# Tuning a nanobody against a KilA-N domain protein

The target is a KilA-N domain-containing protein from Sedimenticola selenatireducens, possibly just one domain of it. The binder is a 117-residue nanobody.

Target sequence: MAGVEITTDADGRFNLNALHKASGEGMGKRPQYWLNRQQTEELIAEIKSRDSGLYPISIQQGRSGGTFAVEQLAVAYANWISPRFYLQVIDVFLAYRKGELQPITKVSAQVPT

Starting nanobody: QVQLQESGGGLVQAGGSLRLSCAASGSLSNILQMGWYRQAPGKQRELVAVILKKFPNYADSVKGRFTISRDNAKNTVYLQMDSLRPEDTAVYYCNAVRRDNLDPFYWGQGTQVTVSS

The site combines a helical patch, including target L35, E41, I44 and A45, with a strand running from target I57 to Q60 and nearby loops. The starting nanobody, our first lead, reaches it with all three CDRs and some framework.

All structures and binding outcomes here are computed predictions, not assay measurements. Numbering is sequential along each chain, with no antibody scheme, and every swap is on the binder.

## Step 1: L32F + P56N

Relative to the current lead, L32F + P56N is predicted to strongly disfavor complex formation. In the lead, binder L32 in CDR1 rests against target L35 and I59, while the backbone of binder P56 in CDR2 hydrogen-bonds to target K48. The variant cannot be placed reliably. Either the bulkier ring or the loss of proline's rigidity could be responsible.

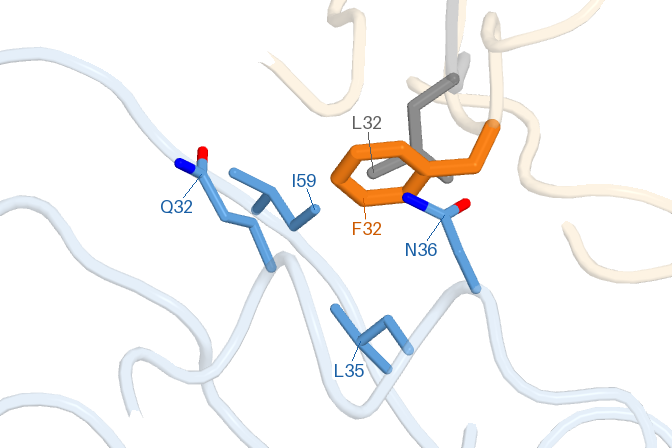
L32F near target L35 and I59, with the old side chain gray, the new one orange and target residues blue. These views use one predicted model apiece and draw its polar contacts as dashes; the description keeps to bonds found in a majority of the models.

## Step 2: Y58S + L102V

With Y58S + L102V, predicted binding goes down. Serine loses the light touch that CDR2's Y58 has on target Y55, and the shorter valine in CDR3 only grazes target R30, where leucine packs. Binder N57 also loses its hydrogen bond to target K48. New strand contacts from binder Q33 and L52 apparently don't compensate.

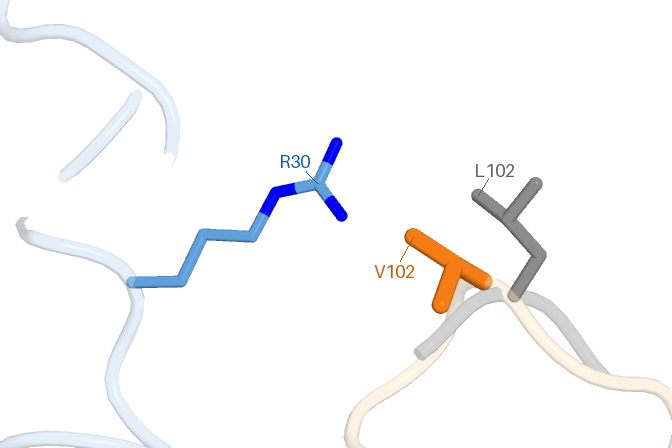
L102V beside target R30.

## Step 3: V50I + R99N

The binder with V50I + R99N is expected to underperform the current lead. The larger I50 in CDR2 reaches target Y55 and S58, while N99 in CDR3 holds target Q32 but gives up arginine's contact with target N36. Binder Q33 and W107 gain hydrogen bonds too, so added contacts are no guarantee of a better design.

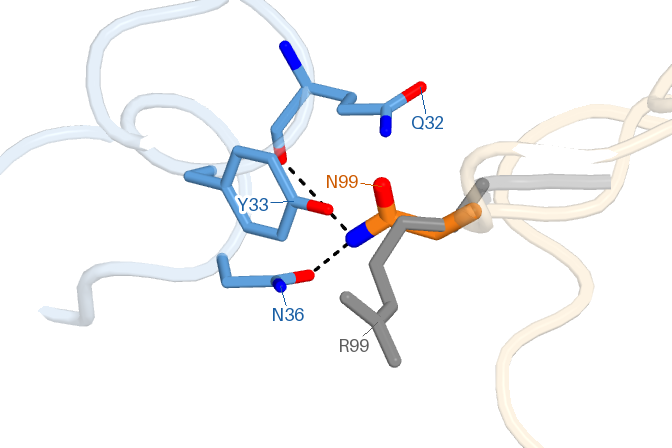
R99N with target Q32, Y33 and N36.

## Step 4: Y58D + F105H

Introduced into the current lead, Y58D + F105H produces a large loss in modelled binding, with no dependable pose. Binder F105 in CDR3 normally lies across target I59, Q60 and Q61, and a polar histidine may cover that stretch poorly. Replacing the binder's Y58 ring with a charge near target Y55 is just as plausible a cause.

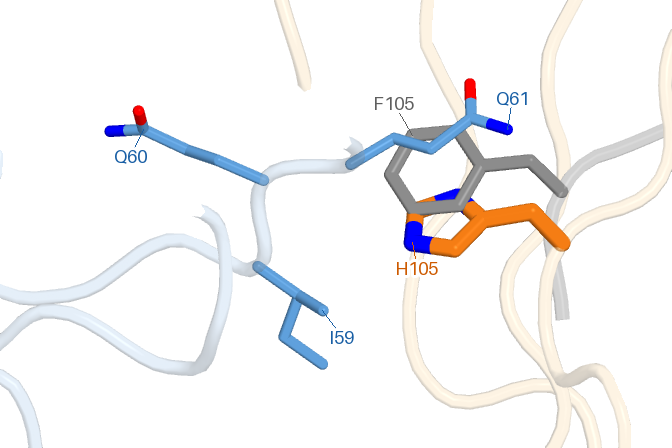
F105H with target I59, Q60 and Q61.

## Step 5: P56H + D100N

The P56H + D100N pair severely compromises predicted affinity and leaves the docking uncertain. Binder D100 in CDR3 only brushes target Q32 and Y33, whereas binder P56 makes the backbone bond to target K48. Proline may help shape CDR2, though neither swap is isolated here.

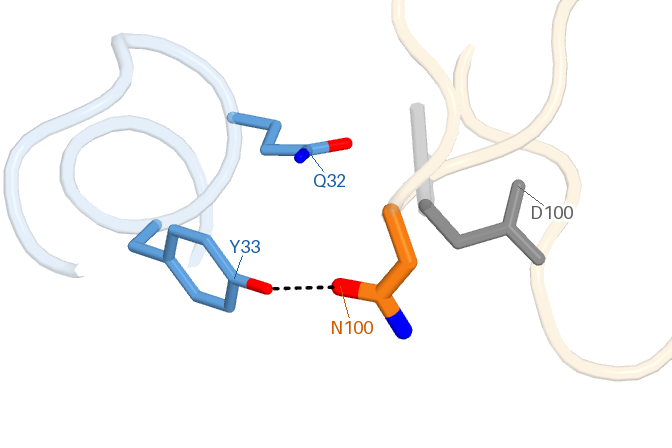
D100N near target Q32 and Y33.

## Step 6: K53T + N57I

With K53T + N57I, the design is predicted to rank far below the current lead, and no convincing complex emerges. In the lead's CDR2, K53 lies against target E41, and N57 hydrogen-bonds to target K48 while touching target Y55. The pair removes both a positive charge beside an acid and a hydrogen-bonding side chain, so either could matter.

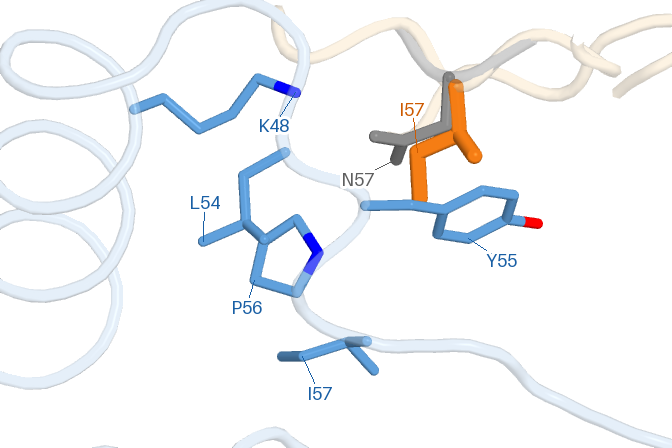
N57I laid onto the earlier design's pose, with target K48, Y55 and I57.

## Step 7: N30D

In the model, N30D seems to leave complex formation about unchanged. Neither asparagine nor aspartate at this CDR1 position keeps a contact with the target, which probably explains why the added charge matters little. The starting design remains the lead.

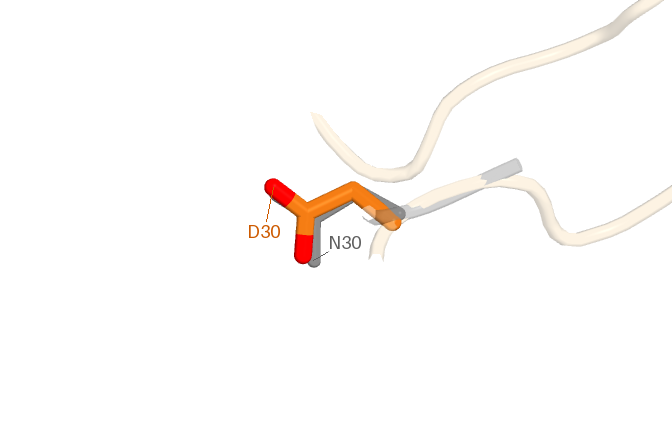
N30D, with no target residue close enough to draw.

## Step 8: L32F

L32F alone sends predicted binding sharply down, leaving no trustworthy pose. This swap is therefore enough to account for step 1, although that doesn't clear P56N. The space against target L35 and I59 seems to accept a branched aliphatic group but not a broad, rigid ring.

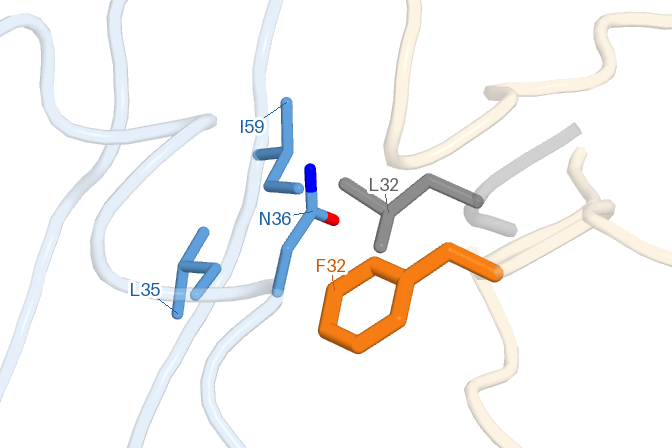
L32F with target L35, N36 and I59.

## Step 9: N57T + R99M

The binder with N57T + R99M is computed to fall short of the current lead. Binder T57 trades the bond to target K48 for one to the backbone of target I57, and binder P56 and K63 lose hydrogen bonds as well. Binder M99 still lies along target Q32 and N36 and adds target Y33, but lacks arginine's charged, polar tip. The contacts alone don't say which swap is costly.

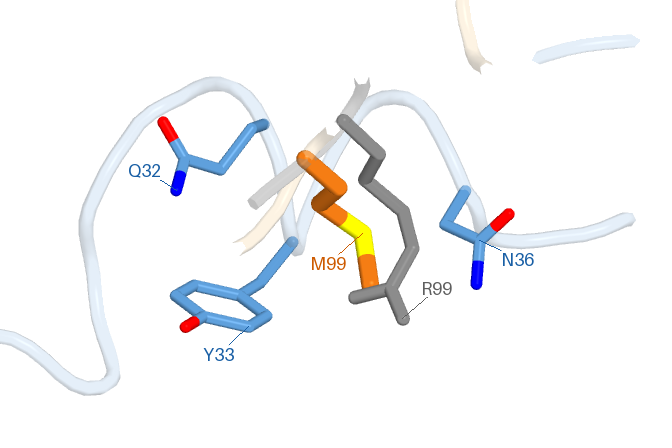
R99M with target Q32, Y33 and N36.

## Step 10: F55L + N57A

Putting F55L + N57A into the current lead produces a large predicted loss, and the binder's placement becomes unreliable. Binder F55 in CDR2 spans target E41, I44, A45 and K48, a surface leucine may not fill. Alanine also cannot make the side-chain hydrogen bond of binder N57.

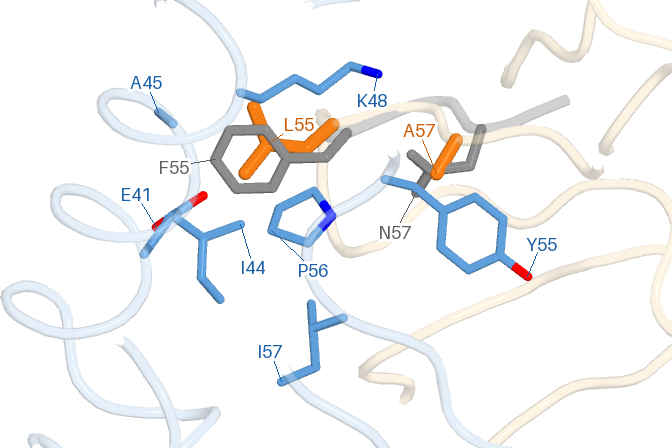
F55L + N57A with target E41, I44, A45, K48 and Y55.

## Step 11: N57T

The N57T swap boosts predicted affinity and becomes the current lead. Threonine hydrogen-bonds to target R13 instead of K48 and nestles against target Y55 and S58. Binder Q33 gains a bond to the backbone of target I59, and binder L52 adds packing on target S58 and I59.

Closer engagement of the strand appears to outweigh the contacts lost from binder F55 and P56 to target K48, and from binder L47 to target Y55. The result also points to R99M as the liability in step 9.

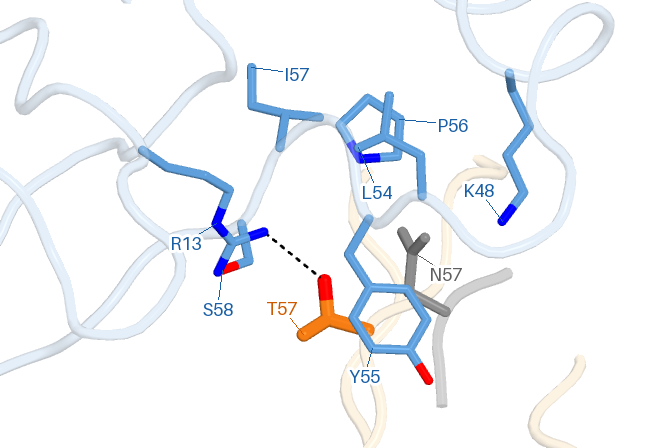
N57T with target R13, K48, Y55 and S58.

## Step 12: T57I

With T57I, the binder is expected to rank far below the current lead, and it finds no credible pose. Isoleucine keeps threonine's branching but is larger and has no hydroxyl to offer target R13. A small polar side chain seems to matter here, which also fits steps 6 and 10.

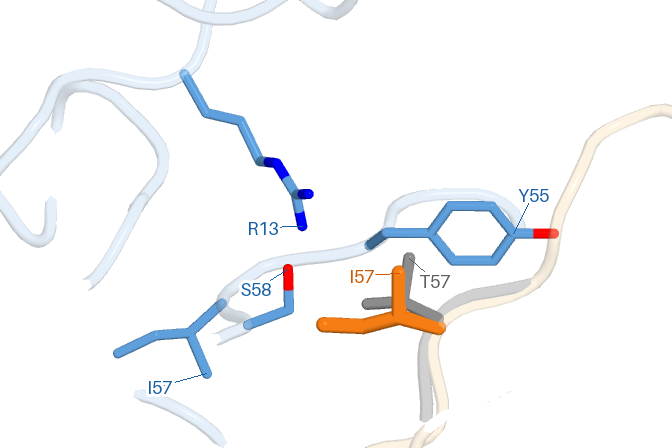
T57I laid onto the earlier design's pose, with target R13, Y55 and S58.

## Step 13: K54R + P104K

Relative to the current lead, K54R + P104K is predicted to favor complex formation, and both swaps carry forward. In CDR2, K54 hardly reaches target E41, whereas arginine forms a salt bridge with it. Position 104 in CDR3 has no stable contact before or after.

Binder Y37 and L47 also pick up target Q61 and Q60 respectively, while binder L32 eases off target I59. The salt bridge is the most obvious explanation, but P104K could contribute through loop shape.

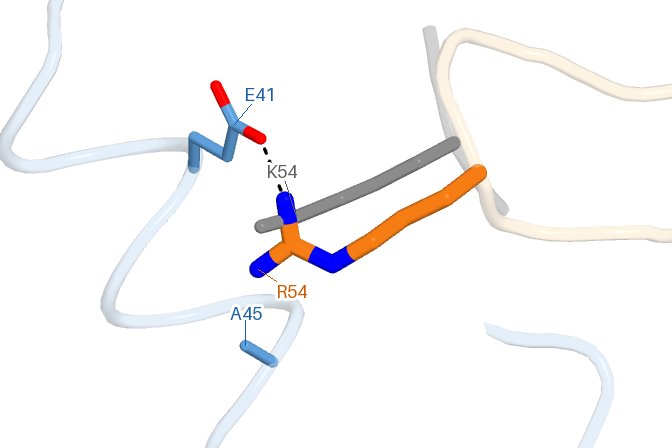
K54R with target E41 and A45.

## Step 14: F55Y + D100N

With F55Y + D100N, predicted binding is roughly flat, so the lead stays. Tyrosine keeps the ring on target I44 and A45, extends to target K48 and P56, and hydrogen-bonds to target E41, though binder K53 stops packing there. Binder position 100 bonds to target Q32 through its backbone, which asparagine preserves. That tolerance casts more suspicion on P56H in step 5.

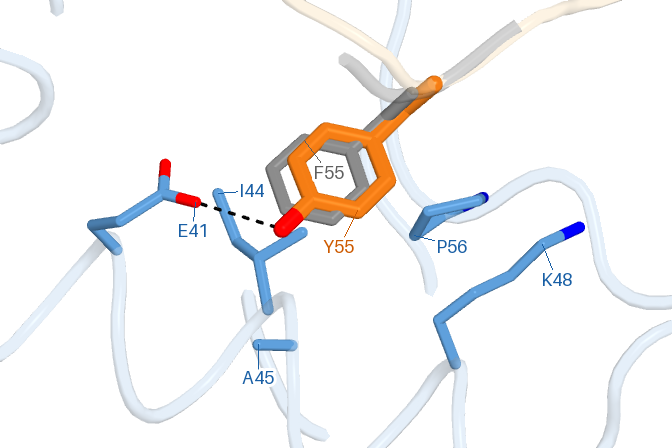
F55Y with target E41, I44, A45 and K48.

## Step 15: F55M + F105L

The binder with F55M + F105L is predicted to trail the current lead badly, with no well-defined complex. Two aromatic rings go at once, one from the target helix at I44 and A45 and one from target I59 through Q61. Either replacement might pack less well than a flat ring.

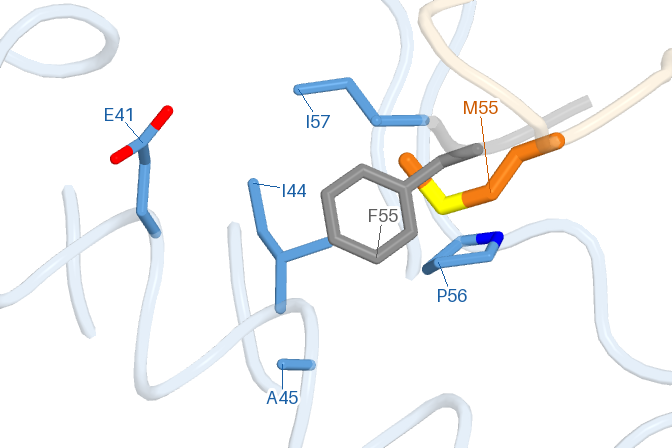
F55M with target E41, I44 and A45.

## Step 16: F55H

Introduced into the current lead, F55H produces a large loss in computed binding. Histidine still touches target I44 and A45 and hydrogen-bonds to target E41, while binder K53 and R99 lose packing on target E41 and N36 respectively. Tyrosine makes a similar bond without the penalty, so the contacts explain this only partly. The patch probably needs a larger, more hydrophobic ring.

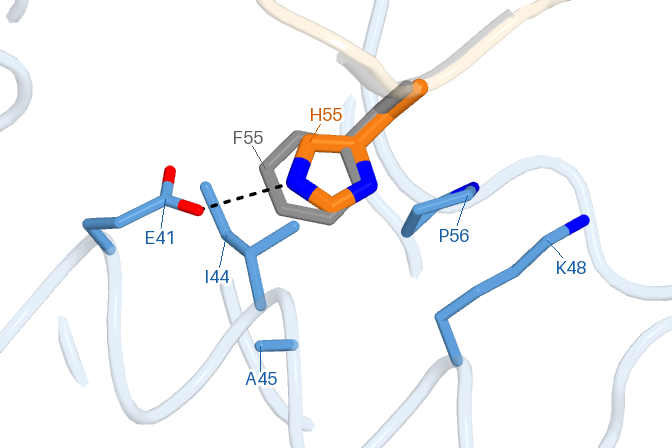
F55H with target E41, I44, A45 and K48.

## Step 17: Y58K

The Y58K swap heavily compromises predicted affinity and shifts the pose. In the lead, binder Y58 now leans on target Y55, and lysine holds no such contact. Binder D60 gains a salt bridge to target K48, but binder K53 loses its bridge to target E41 and binder L52 leaves target I59. The tyrosine may help set the docking angle, consistent with steps 2 and 4.

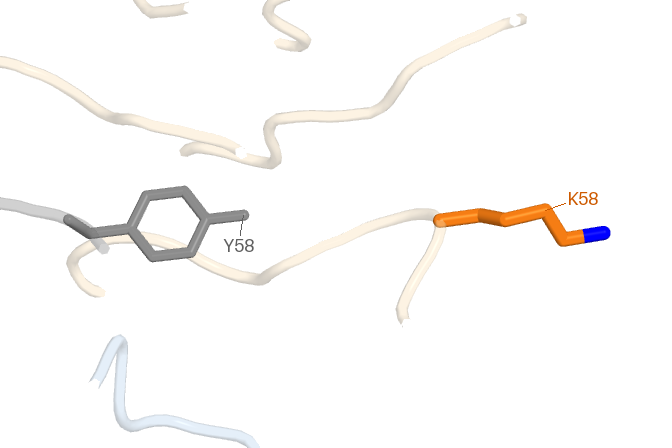
Y58K, with the old binder laid onto the new pose and no target residue close enough to draw.

## Step 18: R99K + F105L

With R99K + F105L, the design is predicted to rank alongside the current lead, and neither swap is kept. Lysine retains the charge and the contact with target N36. Leucine touches only target Q61, giving up target I59 and Q60 at little apparent cost. That makes F55M the likelier problem in step 15.

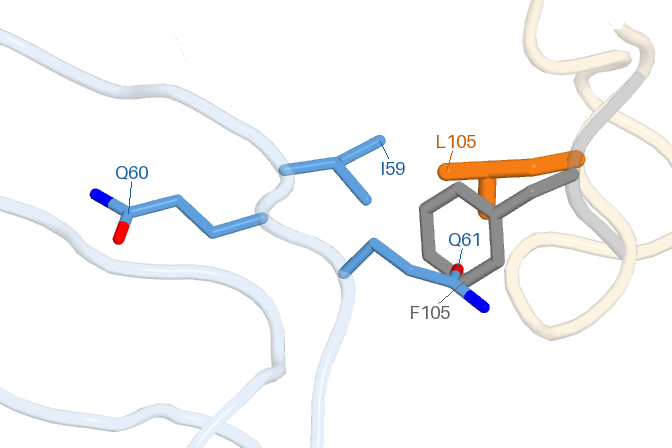
F105L with target I59, Q60 and Q61.

## Step 19: L32I + M34V

In the model, L32I + M34V seems to favor complex formation, and both CDR1 swaps are kept. Binder L32 only skims target L35 and I59 by now, whereas isoleucine settles onto target L35. Binder position 34 has no lasting target contact either way, so any effect is presumably indirect. Binder Y37 and T57 lose bonds to the target backbone, and binder L47 leaves target Q60. A better hydrophobic fit may compensate, but neither swap can be credited alone.

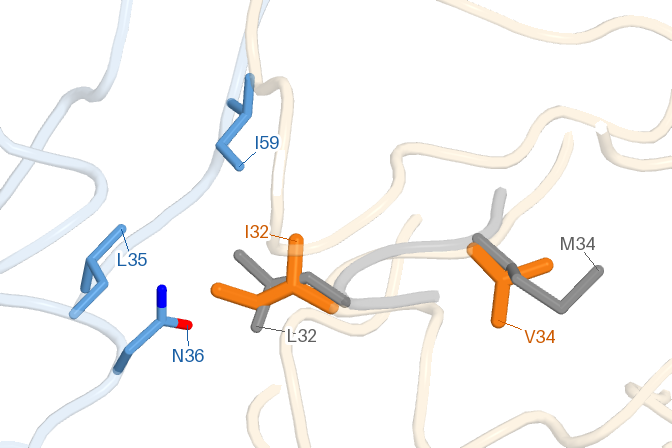
L32I + M34V with target L35, N36 and I59.

## The resulting design

The best design carries L32I + M34V + K54R + N57T + P104K. It is predicted to bind far better than the start, with a confidently modelled interface.

Final nanobody: QVQLQESGGGLVQAGGSLRLSCAASGSLSNIIQVGWYRQAPGKQRELVAVILKRFPTYADSVKGRFTISRDNAKNTVYLQMDSLRPEDTAVYYCNAVRRDNLDKFYWGQGTQVTVSS

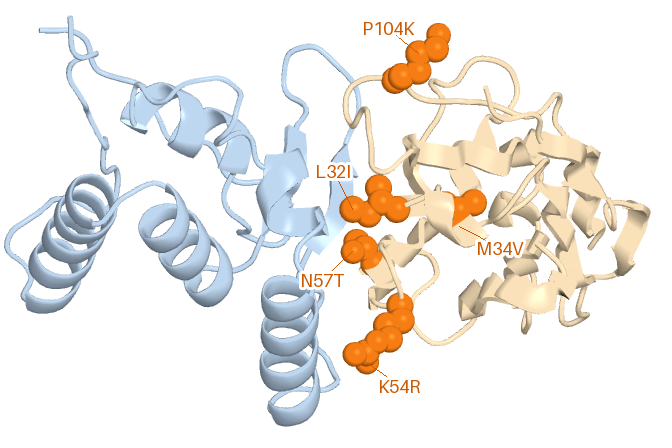
The whole final complex, with the target pale blue, the binder pale orange and side chains that differ from the start as orange spheres.

## What this target wants

The predictions favor a CDR2 that bridges the target's helix and strand. On the helix, that means positive charges at binder 53 and 54 for target E41, and phenylalanine, or probably tyrosine, at binder 55 over target I44 and A45. Toward the strand, they favor leucine at binder 52 along target I57 to I59, threonine at binder 57 for target R13, and tyrosine at binder 58 against target Y55.

Around that core, the favored binder has a branched aliphatic residue at 32 for target L35, glutamine at 33 for the backbone of target I59, a long basic residue at 99 near target N36, and a hydrophobic one at 105 near target Q61.

The clearest things to avoid on the binder are phenylalanine at 32, histidine at 55, isoleucine at 57 and lysine at 58. Replacing binder P56 or making position 55 aliphatic also looks risky, though that evidence comes only from paired swaps.